# Mutations in a nanobody designed against a minor tail protein

Target, the minor tail protein: MTESDFGMTPDTADDNPVNTFPPNVFPLGAAVTVAYGSNERPFCTLGNLYRILGYLTGEVPGADDINSVIAECRHHVTHQLPTDMRTENPPPPPGDDVADIAWLGTVIGKYGPRITLTAMPGSPNNPTASDTTEGSTDA

Starting nanobody (VHH): QVQLVESGGGLVQSGDSLRLSCTASGRTLSIFSMGWYRQAPGKRRELVADIYVGDYTYYADSVKGRFTISRDNTKDTVYLQMNSLKPEDTAVYYCNAENFILDAEYWGKGTQVTVSS

Co-folded model of the target and the binder:
Amino acid sequence: MTESDFGMTPDTADDNPVNTFPPNVFPLGAAVTVAYGSNERPFCTLGNLYRILGYLTGEVPGADDINSVIAECRHHVTHQLPTDMRTENPPPPPGDDVADIAWLGTVIGKYGPRITLTAMPGSPNNPTASDTTEGSTDA
Amino acid sequence: QVQLVESGGGLVQSGDSLRLSCTASGRTLSIFSMGWYRQAPGKRRELVADIYVGDYTYYADSVKGRFTISRDNTKDTVYLQMNSLKPEDTAVYYCNAENFILDAEYWGKGTQVTVSS
């Protein structure tokens, strides 16, 4: 066992599966956690929860602040989710982790594993307007 | 504690098929999402295919229709059947397992696939 056996190699090859997403792209489950979940009912790893909240607000929250920051961001994130996602795919009742995992798999299968989000209005990560000009144009 | 070991890579010709396997030890994977990623030299690691609890699957557009992910939970093994291989599929292929309830993510060391024209 050793570090070399868990996706780490002894040389400098790119063996680090760190962030595979651009800064404004997240696992769908991270957005789902903000829109529908909480720190106690996540649909993403804790690392991705900190990353999405830090992006949305410009500051990574402390552990005790996670739920209040989720609540602050919830409306903004929910408006960016695929249309009809919740109404056509209601999440299961809370309390069954296997059901939550299976439900998320269904939603990912329909809508894709990733979502691009704009940050909260007024956040340093939400340049008002035209920062990318048109460009961003169609992305 | 979990160790993922990929196998099945190699050198093949364009149009050939290849089947990758990834076997876990140390923990059963039936409650994990499993996936395959790949990385070509000088490029970012990219998702190839995922299989979720309940056997729902997702494929990158570049492989859809050619690659099939599947798993056998009795062997703690996930497979990637790769058909109609192209030189653009040349990469190191990595197995991934994730469970967000356990806050756990594991990666294999990778297996090389080289497709020559």

Residues are numbered sequentially along each chain, not by an antibody scheme. Every structure and binding outcome here came from computation rather than experiment.

The starting binder lay against a target helix and nearby loops. In CDR2, Y52, V53 and Y56 covered the helix between target I101 and I108, and Y58 rested on target G112 and P113. In CDR3, F100 sat between the helix and the target's P42–C44 loop, flanked by E98, I101 and D103. Framework residues touched target P17, P113 and R114. Each mutant was made from, and compared with, the best design so far, called the parent sequence.

1. Y52M and V53W changed two CDR2 residues on the target helix, where Y52 had touched G105 and I108, and V53 had touched I101. By the model's reckoning, this mutant was a far weaker binder than the parent sequence. It had no reliable pose. Losing a flat ring or crowding the helix with tryptophan could each have been responsible.

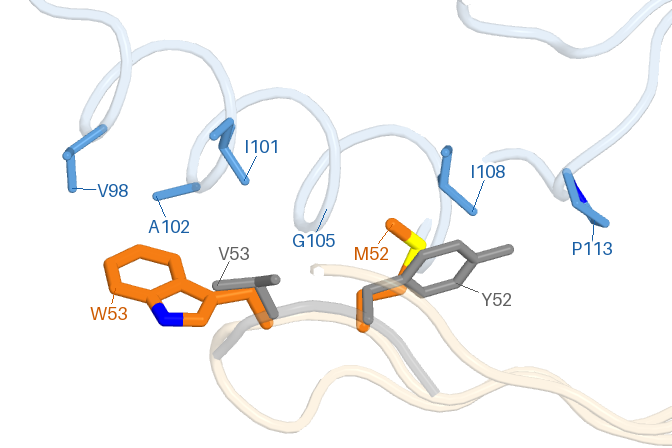
Y52M and V53W near target I101, G105 and I108, with old side chains gray, new ones orange and target residues blue. Here and below, any dashes link polar atoms that lie close in one sampled model; the description keeps to bonds found in a majority of the models.

2. F100V shortened the CDR3 side chain that lay against target P42, F43, C44, I101 and L104. With valine in place, the binder was expected to bind much worse. The model could not place it with confidence. In this sequence, the phenyl ring was probably needed to span the gap between loop and helix.

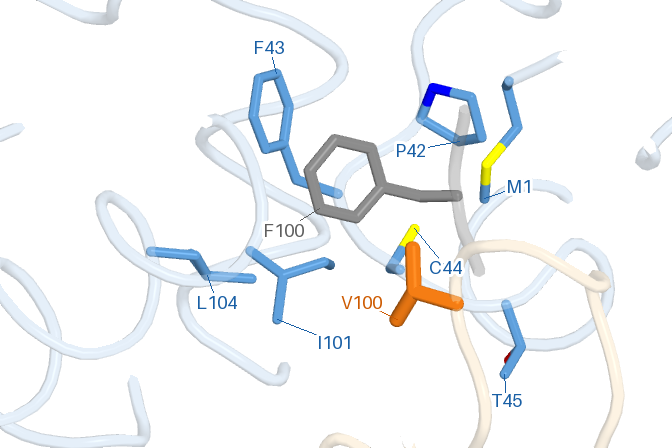
F100V with target P42, F43, C44, I101 and L104.

3. Y56G and Y58D replaced two tyrosines, the first on target G105 and T106, the second on target G112 and P113. The pair was predicted to reduce affinity sharply. No dependable pose emerged. Removing two rings at once may have left CDR2 too little contact surface, though neither mutation could be blamed alone.

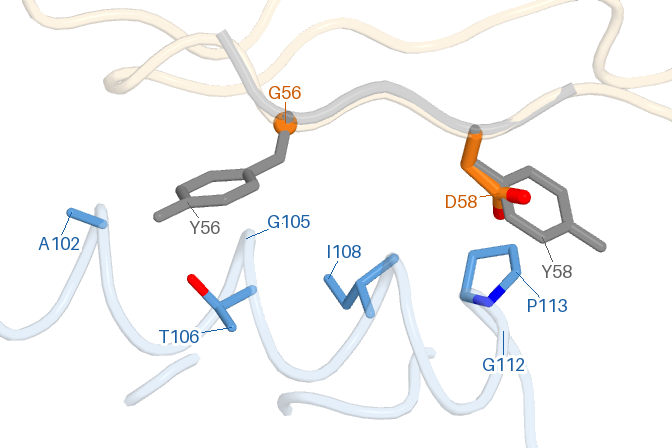
Y56G and Y58D overlaid on the parent's pose, near target G105, T106, G112 and P113.

4. Y56T again removed the ring over target G105 and T106, while E98D shortened the glutamate touching target T45. The model judged this mutant a weaker binder than the parent sequence. Its placement was uncertain. Both new side chains were shorter, so either might have fallen out of reach of the target.

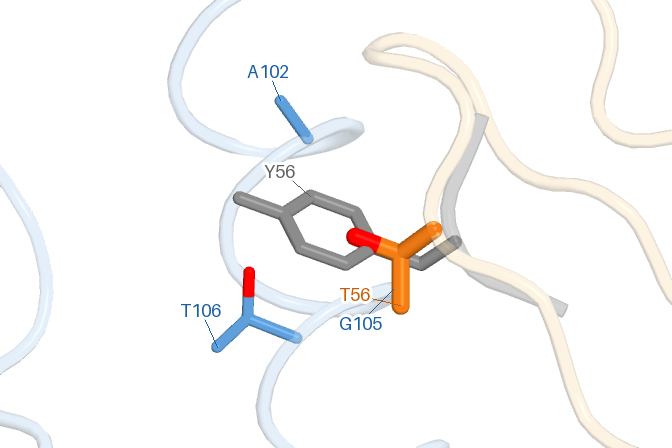
Y56T beside target A102, G105 and T106.

5. I101K put a positive charge in CDR3, where the binder's isoleucine had touched target D97 and I101. With lysine there, the binder was predicted to bind better, and this became the parent sequence. K101 formed salt bridges with target D97 and D100, hydrogen-bonded to the backbone of target P42 and still lay against target I101. Binder F100 also gained target T45. Lysine likely suited the site because its carbon chain preserved the packing while its tip paired with the acids.

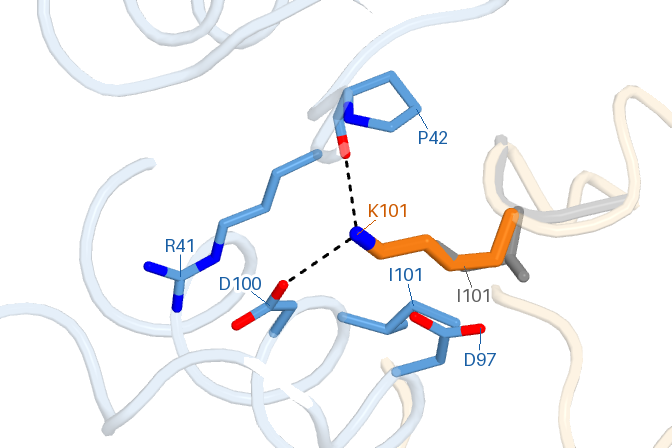
I101K among target P42, D97, D100 and I101.

6. F32L altered a CDR1 residue that had made no consistent contact with the target. The model scored it as an affinity-enhancing change, and it was carried forward. L32 nestled against target I101, L104 and I108, a nonpolar stripe along the helix that presumably fitted leucine better than a rigid ring. The binder shifted: Y52 reached target P113, Y56 reached target G109, and Y58 hydrogen-bonded to the backbone of target I108, while framework R45 left target T20.

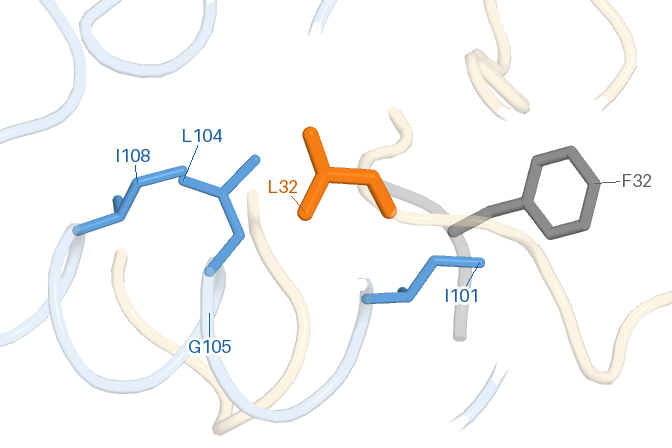
F32L with target I101, L104 and I108, the earlier binder overlaid on the new pose.

7. D50V removed a CDR2 salt bridge to target R114, and E98Q neutralized the residue touching target T45. By the model's estimate, this mutant bound far more weakly than the parent sequence. V50 made no lasting contact, Q98 only grazed T45, and the binder moved, pulling Y58 off target I108 and G112. The lost charge pair was a plausible cause, but was not tested separately.

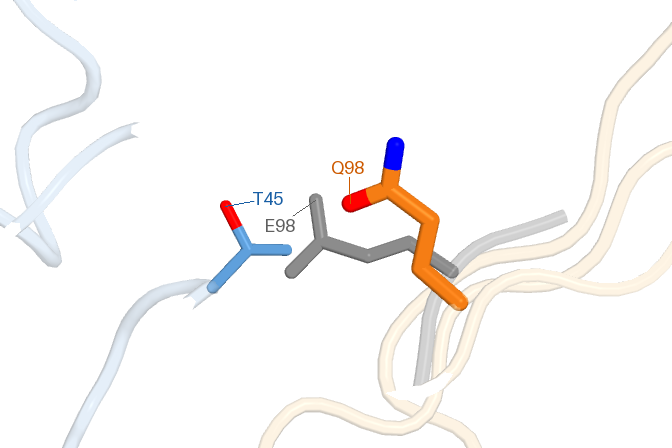
E98Q beside target T45.

8. Y52E exchanged the ring lying on target I108 and P113 for an acid. With this mutation, the binder was expected to bind far worse. No trustworthy pose was found. A carboxylate was probably a poor partner for these two nonpolar residues, even with target R114 nearby.

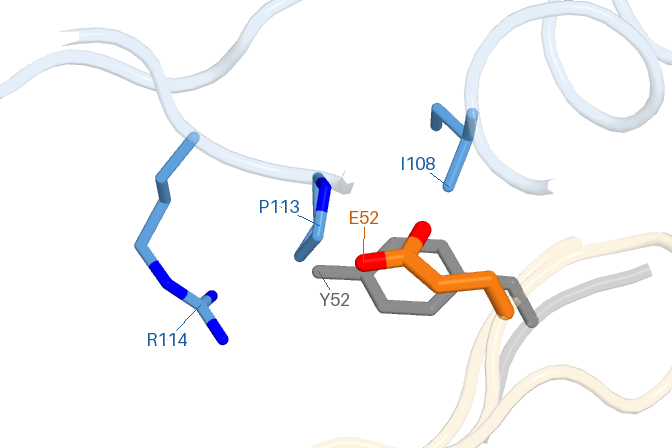
Y52E overlaid on the parent's pose, near target I108, P113 and R114.

9. Y58N replaced the tyrosine touching target I108, G112 and P113, and D103M replaced the aspartate hydrogen-bonded to the backbone of target L46. Together they were computed to lower affinity greatly. M103 packed against target P42, T45, L46 and L49, with a hydrogen bond between its backbone and that of L46. However, N58 merely brushed target P113 and R114, and in the shifted pose binder L32 and F100 both lost contacts. Those losses may have outweighed the methionine's packing.

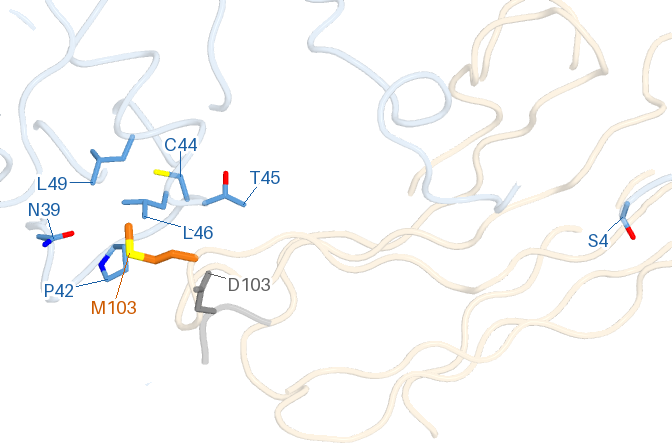
D103M with target P42, T45, L46 and L49.

10. F100M put a flexible chain in place of the ring that contacted target P42 through T45, I101 and L104. The model rated this mutant a much weaker binder than the parent sequence. Its pose was unresolved. Nonpolar character alone was apparently not enough in this parent, and shape may also have mattered.

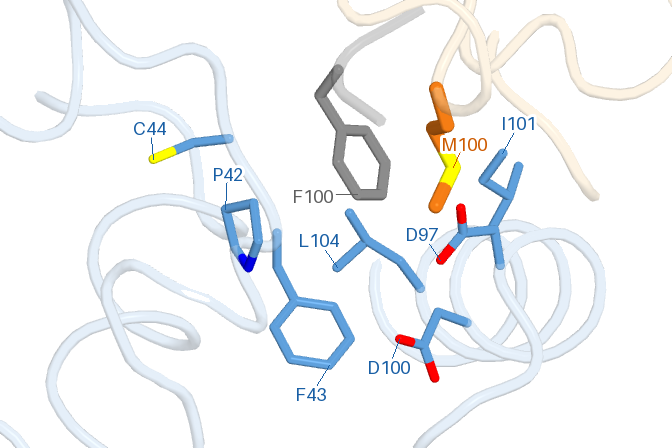
F100M overlaid on the parent's pose, near target P42, F43, C44, I101 and L104.

11. Y52W enlarged the ring on target I108 and P113, and Y56F removed the hydroxyl from the ring on target G109. With both in place, the binder was expected to bind worse. W52 added target P27, F56 added target I108, and the repositioned framework engaged target F21 and R114. Yet binder L32 left target L104 and I108, and Y58 lost its hydrogen bond. The new contacts seemingly did not make up for the loosened grip on the helix.

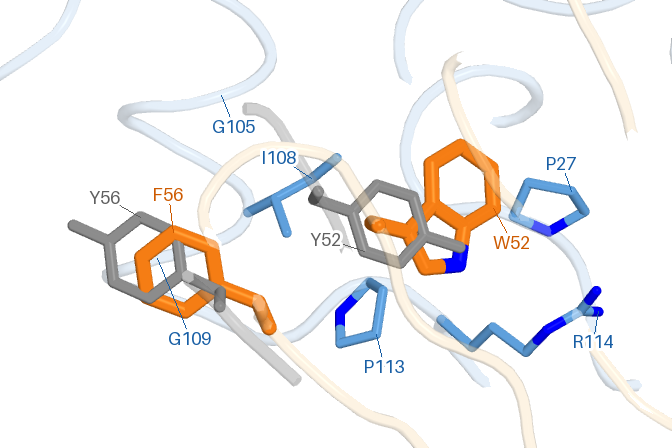
Y52W and Y56F with target P27, I108, G109 and P113.

12. F100R introduced a charge where phenylalanine had bridged the target's P42–T45 loop and helix residues I101 and L104. It was modelled as a strongly affinity-reducing change. The binder had no convincing placement. Although target D97 and D100 were close, arginine was probably ill suited to this largely nonpolar spot.

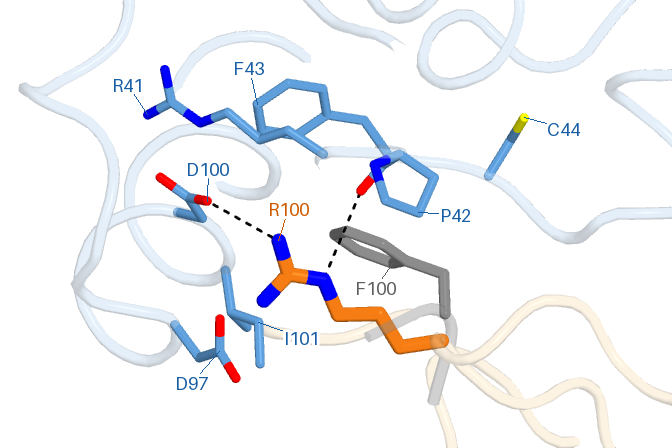
F100R near target P42, F43, D97, D100 and I101.

13. Y52D replaced the tyrosine on target I108 and P113, together with E98Q at the contact with target T45. In the model, this mutant was a far weaker binder than the parent sequence. The binder shifted, leaving D52 faintly touching target T45 and N48, and Q98 hardly reaching T45. Binder L32 lost target L104 and I108. The result echoed Y52E, although E98Q may have contributed.

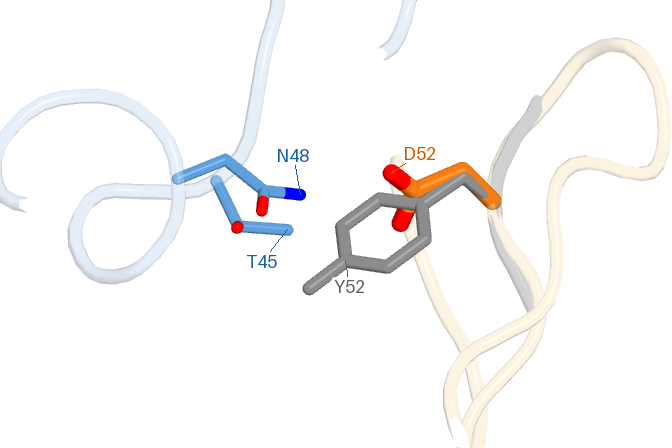
Y52D near target T45 and N48, the earlier binder overlaid on the new pose.

14. Y58P removed the tyrosine that hydrogen-bonded to the backbone of target I108 and lay on target G112 and P113. With proline there, the binder was predicted to bind about as well, and the parent sequence was retained. P58 made no persistent contact, but the pose adjusted and binder Y56 picked up target I108 and P113. The neighboring ring likely compensated, so Y58 appeared dispensable despite its contacts.

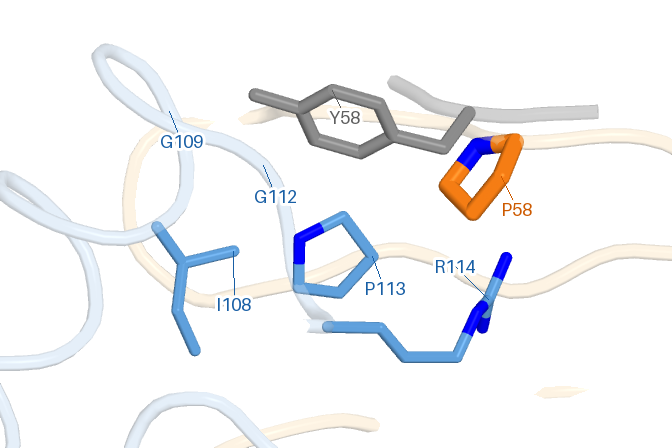
Y58P with target I108, G112, P113 and R114.

15. L32I changed the branching of the residue on target I101, L104 and I108, and V53N made polar a residue that lightly touched target I101 and G105. The combination was predicted to cut affinity severely. I32 kept only target I101, which N53 scarcely reached, and the displaced binder lost contacts through Y52 and Y58. Isoleucine may have fitted the helix less well than leucine, but its effect was not separated from the asparagine's.

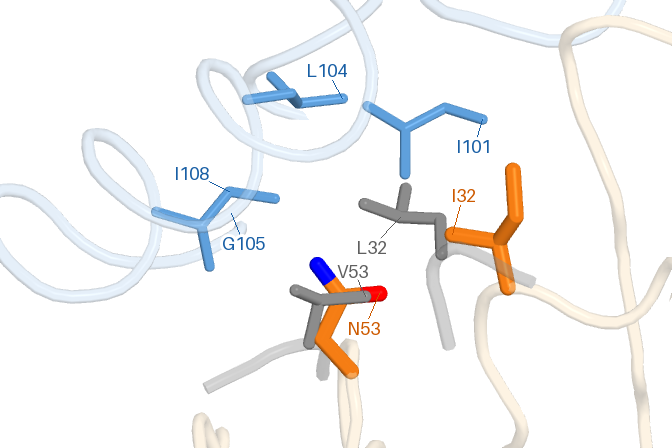
L32I and V53N against target I101, L104, G105 and I108.

16. Y52V and Y58D replaced two tyrosines that both touched target I108 and P113. By the model's reckoning, this mutant was a weaker binder than the parent sequence. D58 formed a salt bridge with target R114 and touched target F21, but V52 had no stable contact. In the altered pose, binder L32 left target L104 and I108, and binder K64 came close to the like-charged R114. These costs perhaps exceeded the benefit of the salt bridge.

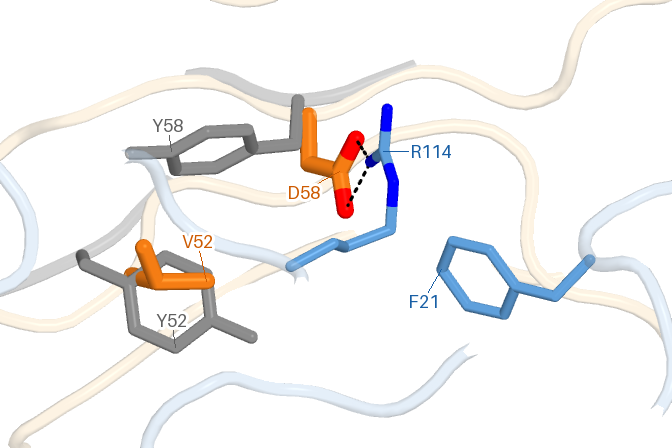
Y52V and Y58D with target F21 and R114, the earlier binder overlaid on the new pose.

17. Y58E replaced the ring on target I108, G112 and P113, and F100V shrank the residue spanning target P42–T45, I101 and L104. With this pair, the binder was expected to bind better, and it became the parent sequence. E58 formed a salt bridge with target R114, while V100 kept only target F43 and C44. The binder resettled, adding helix contacts through V53 and Y56 but losing some through L32 and E98. F100V alone had fared badly in the starting design, so the new salt bridge, or K101 and L32 acquired since, may have made valine tolerable.

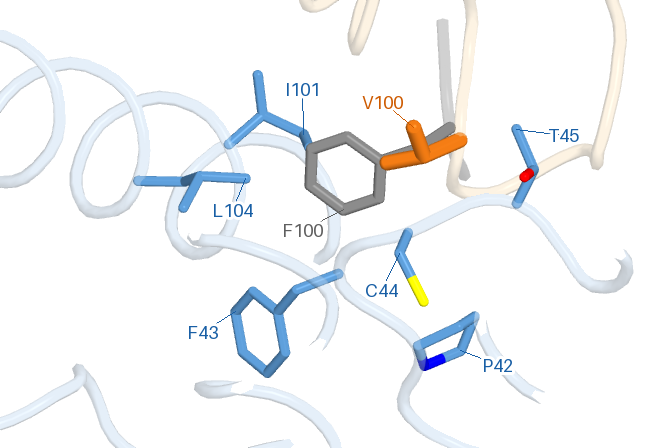
F100V with target F43, C44, I101 and L104.

18. S30G trimmed a CDR1 serine that grazed target D97, V98 and I101, and D103M replaced the aspartate bonded to the backbone of target L46. The pair was computed to enhance affinity and was kept. G30 hardly touched the target, while M103 covered target P42, T45, L46 and L49 and made a backbone hydrogen bond with L46. As the pose shifted, binder L29 gained target D97, L32 regained target I108, and E98 regained target T45. Methionine's packing may have helped, but it had made the same contacts in the much poorer mutant 9, so it could not take sole credit.

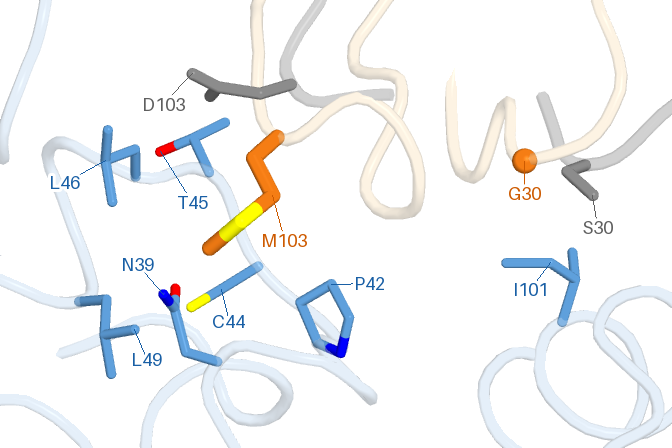
S30G and D103M with target P42, T45, L46, L49 and I101.

The best design carried S30G, F32L, Y58E, F100V, I101K and D103M. It had a confidently modelled interface and was predicted to bind far better than the start.

Final sequence: QVQLVESGGGLVQSGDSLRLSCTASGRTLGILSMGWYRQAPGKRRELVADIYVGDYTEYADSVKGRFTISRDNTKDTVYLQMNSLKPEDTAVYYCNAENVKLMAEYWGKGTQVTVSS

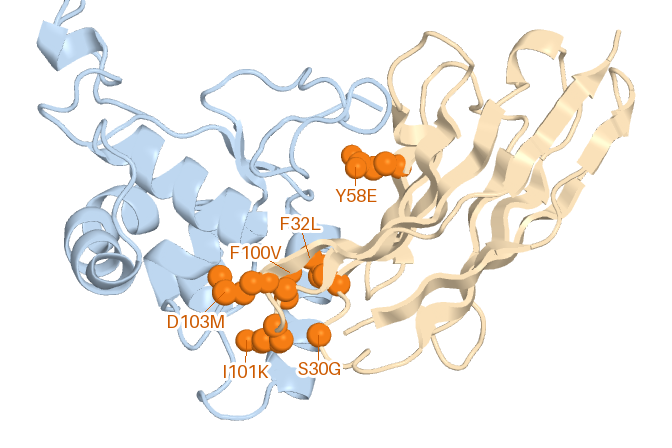
The final complex, with the target pale blue, the binder pale orange and side chains that differ from the start as orange spheres.

The predictions favored nonpolar coverage of the target helix, with complementary charges on either side. The clearest evidence, from single mutations, was for binder L32 on the helix's nonpolar stripe and K101 against target D97 and D100. Tyrosine at binder position 52, over target I108 and P113, was preferred to every replacement tried, though only glutamate was tested alone. V53 and Y56 completed the helix coverage.

With less certainty, because they arrived in pairs, the predictions favored glutamate at binder position 58 facing target R114, methionine at 103 against target L46 and L49, and glycine at 30. Binder position 100 suited a nonpolar residue on target F43 and C44: phenylalanine in the earlier designs, and valine only alongside other mutations.

The changes to avoid, by these predictions, were an acid at binder position 52, arginine or methionine at 100, and probably the loss of D50 or E98. New contacts elsewhere generally did not pay when they came with L32 slipping off target L104 and I108 together.